Nanobody variants against an AlpA family transcriptional regulator

The surface this nanobody covers on its target, an AlpA family transcriptional regulator from Pseudomonadota, spans helices and the neighbouring strands and loops, and mixes hydrophobic and charged side chains. The structures and binding effects described here come from computed models of the complex rather than from measurements.

Target sequence: MKQAVAEELARRQERRNARPTGTAQYLGVSLATLWRWHAERPDFPRARKIGPRATVWDLNEIDAWLNAQEQ

Starting nanobody: EVQLLESGGGEVQPGGSLRLSCAASGFTISDYFMSWYRQAPGKQREWVSTIVTDGFARYAESVKGRFTISRDNAKNTLYLQMSSLRAEDTAVYYCAAVLPEEFDPDPNGEEPYDYWGQGTLVTVKP

Here is the predicted structure of the unmutated complex.
Amino acid sequence: MKQAVAEELARRQERRNARPTGTAQYLGVSLATLWRWHAERPDFPRARKIGPRATVWDLNEIDAWLNAQEQ
Amino acid sequence: EVQLLESGGGEVQPGGSLRLSCAASGFTISDYFMSWYRQAPGKQREWVSTIVTDGFARYAESVKGRFTISRDNAKNTLYLQMSSLRAEDTAVYYCAAVLPEEFDPDPNGEEPYDYWGQGTLVTVKP
């Protein structure tokens, strides 16, 4: 019932997961910089582990973080 | 043939210093995130420190301010400078390497590193 509506909303928010290399490329930085930002900036989006040796970022969260930096 | 070989362990008085070395062969350490772990008798292995490819370093809270991780890319060697040593620092110290894209942000997670050394024993006398 309400689960079907939540599933549709999640589908409309297209998932955009990227591995560390793809995330760094998306941001225009090195992998070292990506991990340094993750470590040093509490507001930087958290990486999520989706399996052994499989860590991703949600690029929608990356976009939101980038927009917040434009102040 | 990949190998990590730790050295520099030994006995030391409280407050003393030691420098551990981890010589790598079969791969280039500048391409990897490098870490130190330690395991005291009867305890779980715990993370000590990580240095990433650009030199940024992180430390476990228990060693912050006392330990310094570094590397010499020309010698393909990782170091851990330990100072102000305490009895609770007694452990076997291991170095480990992981590709940056496979790095686990939880340093105490269950994910294995690609390569591990054999360990070197550090004993801090009571």

Each trial is compared with the template, the best design so far. Residues belong to the nanobody unless marked as the target's, and numbering is sequential along each chain.

Trial 1 makes the swap Phe103→Leu in CDR3 of the starting design, which has no reliable placement on the target. Predicted binding is weaker. The variant cannot be placed either, so contacts offer no explanation.

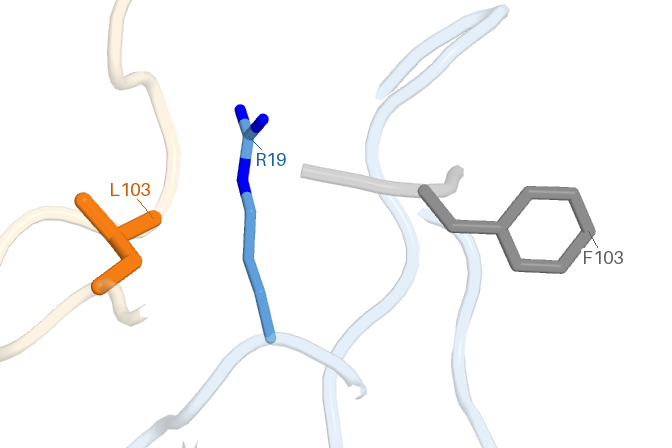
Phe103→Leu near target Arg19, the old binder laid onto the new pose, with the old side chain gray, the new one orange and target residues blue. Each close-up shows one of several predicted models, with close polar atoms joined by dashes; the text follows the consensus of the predictions, so the two can differ.

Trial 2 pairs Phe33→Trp in CDR1 with Glu111→Asp in CDR3. Predicted binding weakens, and with the pose still uncertain, neither swap can be singled out.

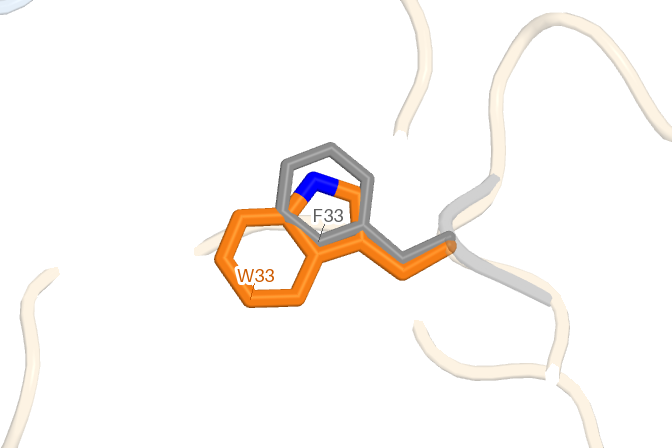
Phe33→Trp, the old binder laid onto the new pose, with no target residue close enough to draw.

Trial 3 tries Arg58→Phe in CDR2, trading a positive charge for an aromatic ring. Predicted binding is about the same and the pose remains unsettled, so the start stays the template.

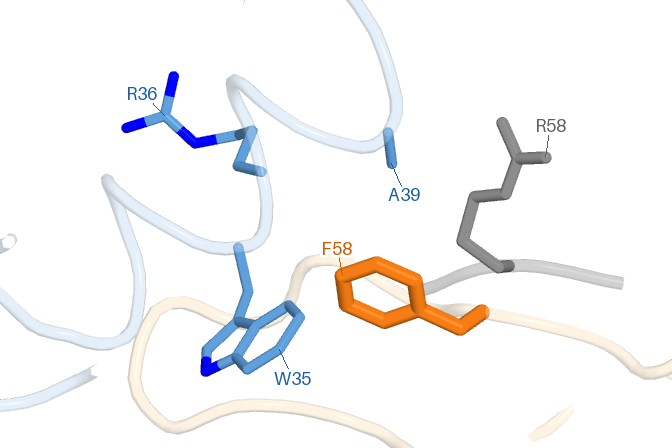
Arg58→Phe with target Trp35, Arg36 and Ala39.

Trial 4 combines Glu102→Tyr and Pro105→Ile in CDR3, where neither old residue has dependable contacts. Predicted binding is far stronger, and this becomes the template. The nanobody now takes a defined position, with Tyr102 against target Arg53 and Ile105 against target Trp35 and Ala47. An aromatic ring plausibly suits arginine's flat guanidinium group, though this trial alone cannot divide the credit.

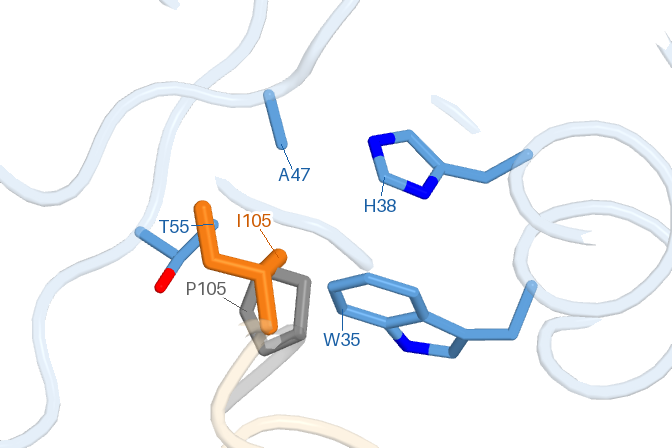
Pro105→Ile with target Trp35, His38, Ala47 and Thr55.

Trial 5 makes Tyr102→Asp and Phe103→Leu, replacing rings that rest on target Arg53 and Trp35, respectively. The result is far weaker predicted binding and no reliable pose. Losing the tyrosine ring is a likely cause, although the leucine may contribute.

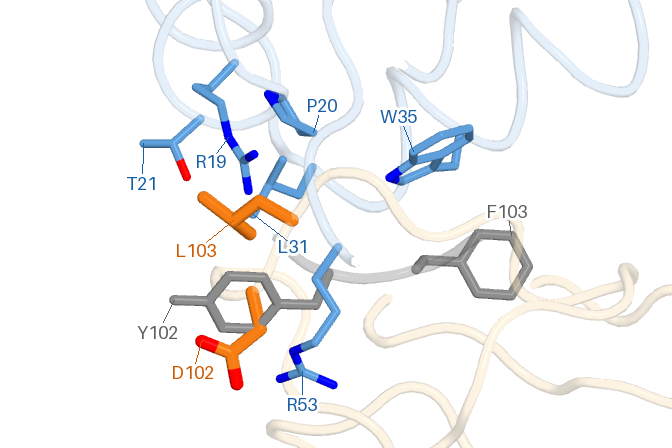
Tyr102→Asp and Phe103→Leu laid onto the earlier pose, with target residues including Trp35 and Arg53.

Trial 6 brings Pro112→Leu and Asp114→Lys into CDR3. Both old residues hold target Arg53, the proline by a backbone hydrogen bond and the aspartate by a salt bridge. Binding is predicted to be far weaker, and the placement becomes uncertain. Lysine may repel the arginine, and removing proline may loosen the loop.

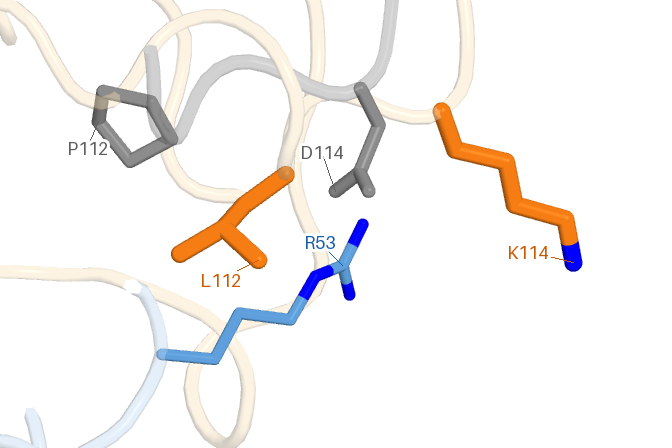
Pro112→Leu and Asp114→Lys with target Arg53.

Trial 7, Ile105→Pro, restores the starting residue where isoleucine touches target Trp35 and Ala47. Predicted binding is stronger, and the swap is kept. Proline lies against target Trp35 and His38 and may stiffen the loop, while Glu101 stops packing against target Arg19. The template now differs from the start only by Tyr102, which isolates that residue as the source of the gain so far.

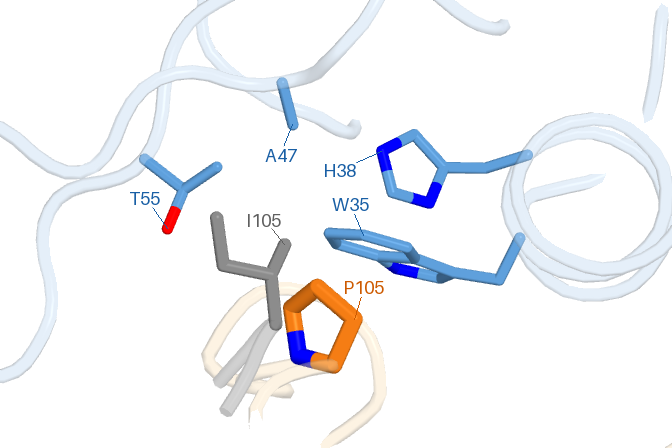
Ile105→Pro with target Trp35, His38, Ala47 and Thr55.

Trial 8 tests Pro100→Met and Pro112→Asp in CDR3. Pro100 touches target Leu31, and the two prolines make backbone hydrogen bonds to target Trp35 and Arg53, respectively. Predicted binding is far weaker. Yet those contacts survive, Met100 also reaches target Ala32, and Asp112 and Glu111 form salt bridges with target Lys49. Although Asp54 leaves target Ala32, the contacts explain the drop poorly; lost proline rigidity may matter more.

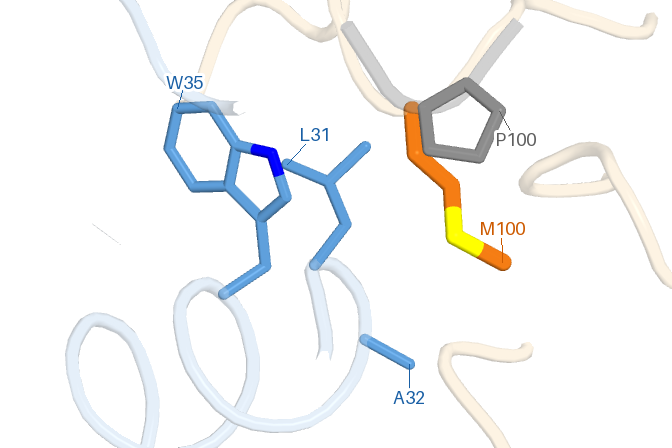
Pro100→Met with target Leu31, Ala32 and Trp35.

Trial 9 is Glu111→Ser, at a position with no consistent target contact in this template. Predicted binding hardly changes, and glutamate stays. Serine finds no partner either, which probably explains the tie.

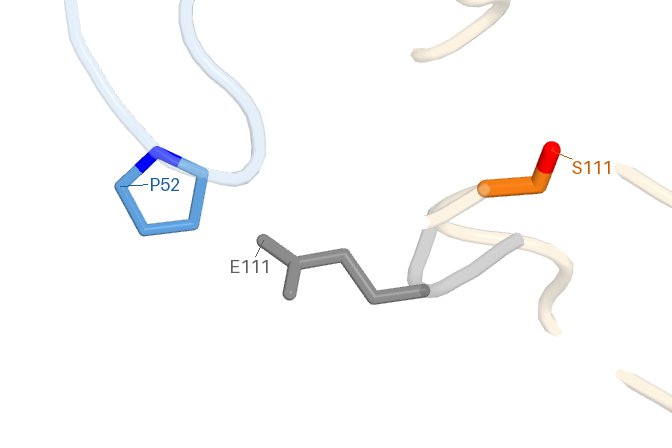
Glu111→Ser with target Pro52.

Trial 10 joins Phe56→Arg in CDR2 with Pro100→Trp. Phe56 lies against target Arg36 and Glu40, while Pro100 engages target Leu31 and Trp35. Far weaker predicted binding follows, with no trustworthy pose. The new arginine may repel target Arg36, or tryptophan may be too bulky for the proline's place.

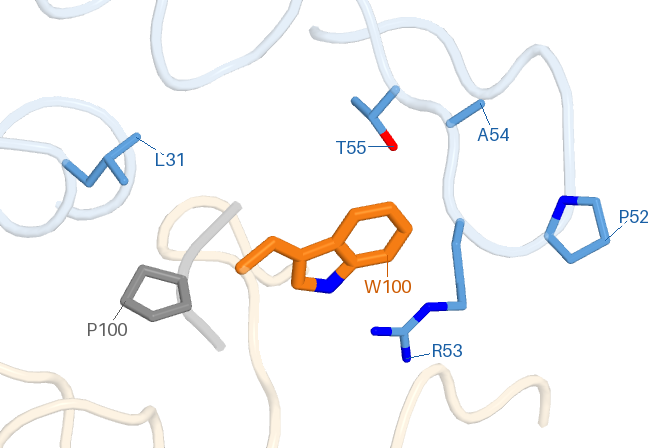
Pro100→Trp laid onto the earlier pose, with target Leu31 and Pro52 through Thr55.

Trial 11 makes Ile29→Phe in CDR1 and Gly109→Asp in CDR3, where neither old residue regularly touches the target. Predicted binding strengthens, and both enter the template. Asp109 forms a salt bridge with target Lys49 while Phe29 has no regular partner, so the aspartate is the likelier contributor, though it is not tested alone.

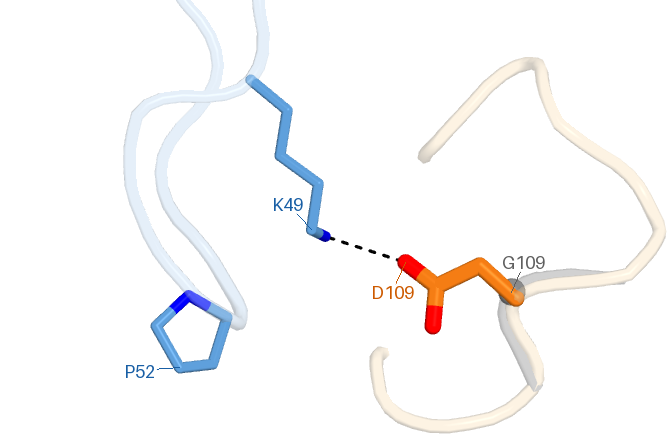
Gly109→Asp with target Lys49 and Pro52.

Trial 12 pairs Asp109→Phe with Tyr113→Gln, replacing that salt-bridging acid and a CDR3 tyrosine that only grazes target Arg53. Predicted binding comes out weaker. Phe109 leans on target Lys49, Gln113 still grazes target Arg53, and Glu101 regains packing against target Arg19. Nonpolar contact with the lysine seems a poor substitute for a charge pair.

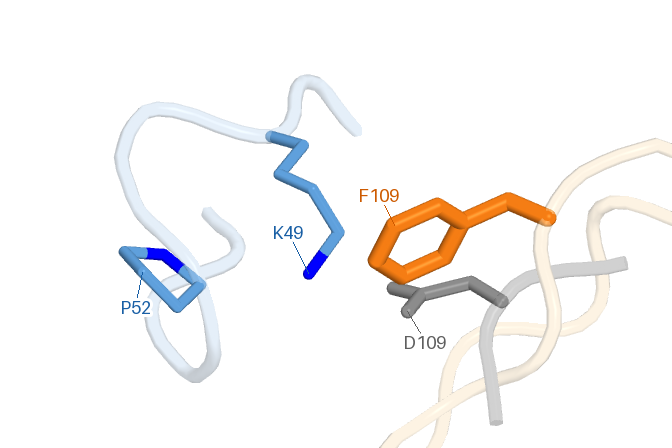
Asp109→Phe with target Lys49 and Pro52.

Trial 13 tries Phe56→Tyr and Asp114→Glu. The phenylalanine covers target Arg36, Ala39 and Glu40, and the aspartate pairs with target Arg53. Predicted binding is essentially unchanged, and the template stands. Tyr56 keeps target Arg36 and Glu40, while Glu114 only brushes target Arg53. That salt bridge may be dispensable, unless the tyrosine offsets its loss.

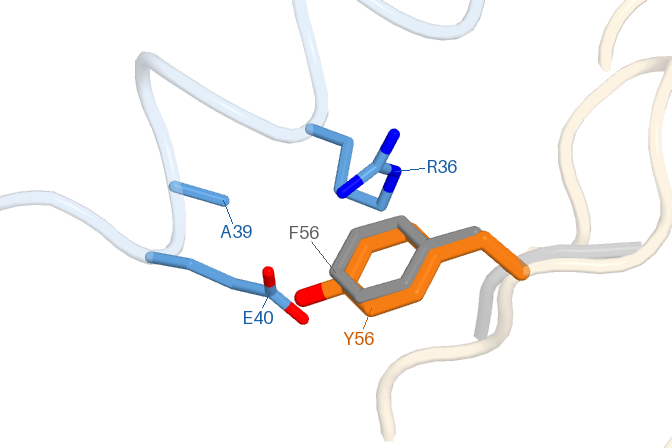
Phe56→Tyr with target Arg36, Ala39 and Glu40.

Trial 14 combines Phe103→Leu and Asp104→Ser. Phe103 rests on target Trp35, and Asp104 has a salt bridge to target Lys49. Predicted binding is stronger, and both are carried forward. Leu103 keeps the tryptophan contact and adds a backbone hydrogen bond to target Thr55, while Ser104 makes only glancing contacts. Pro105 shifts from target Trp35 and His38 to target Ala47, Arg48 and Thr55, suggesting that the loop settles against the strands. Since Leu103 alone weakens predicted binding in trial 1, its effect appears to depend on its neighbours.

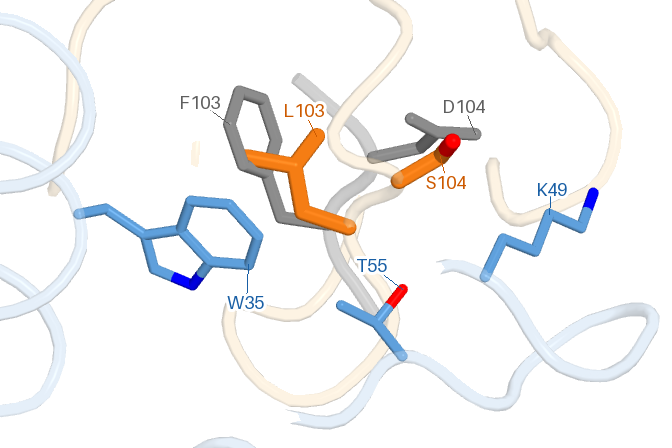
Phe103→Leu and Asp104→Ser with target Trp35, Lys49 and Thr55.

Trial 15 is Val52→Asp in CDR2, where valine touches target Ala32. Predicted binding stays level, and valine is retained. Aspartate keeps that contact, although Asp54, Phe56 and Pro105 lose touch with target Ala32, Ala39 and Arg48, respectively. Those lost contacts may count for little.

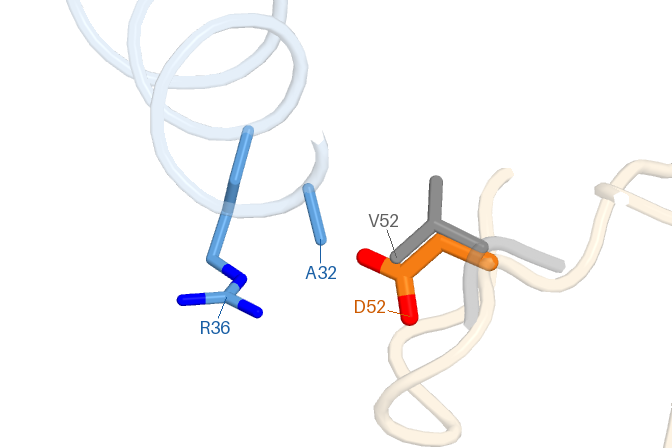
Val52→Asp with target Ala32 and Arg36.

Trial 16 makes Asp54→Glu in CDR2 and Glu111→Ser. Asp54 touches target Ala32, and Glu111 now forms a salt bridge with target Lys49 and rests on target Pro52. Predicted binding is weaker. Glu54 has no lasting contact, while Ser111 hydrogen-bonds to target Lys49 and the backbone of target Pro52. Unlike in trial 9, serine here removes a charge pair, but either swap could be responsible.

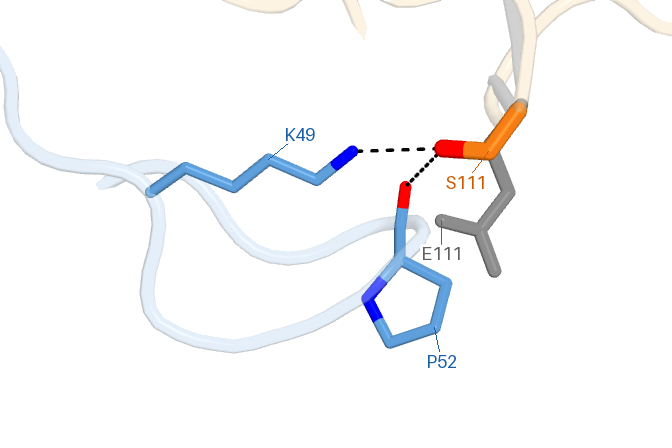
Glu111→Ser with target Lys49 and Pro52.

The best design overall comes from trial 14 and carries Ile29→Phe, Glu102→Tyr, Phe103→Leu, Asp104→Ser and Gly109→Asp. Its interface is confidently modelled, and its predicted binding is far stronger than the start's.

Final nanobody: EVQLLESGGGEVQPGGSLRLSCAASGFTFSDYFMSWYRQAPGKQREWVSTIVTDGFARYAESVKGRFTISRDNAKNTLYLQMSSLRAEDTAVYYCAAVLPEYLSPDPNDEEPYDYWGQGTLVTVKP

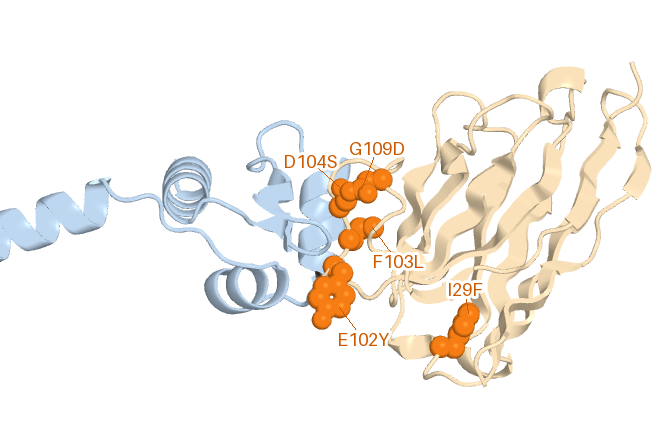
The final complex, target pale blue and nanobody pale orange, with side chains that differ from the start as orange spheres.

The predictions favor an interface carried mainly by CDR3. The clearest preference is tyrosine at 102 against target Arg53, which the Pro112 backbone and Asp114 also engage. Acids at 109 and 111 suit target Lys49, and Glu101 pairs with target Arg19. Leucine at 103 fits target Trp35 when accompanied by serine at 104, and proline outdoes isoleucine at 105. On the helical surface, Phe33 covers target Ala32 and Trp35, and an aromatic ring at 56 suits target Arg36 and Glu40. Judging from paired swaps, the predictions disfavor replacing the prolines at 100 and 112, putting positive charge at 56 or 114 beside the target's arginines, and giving up the ring at 102 or the acid at 109.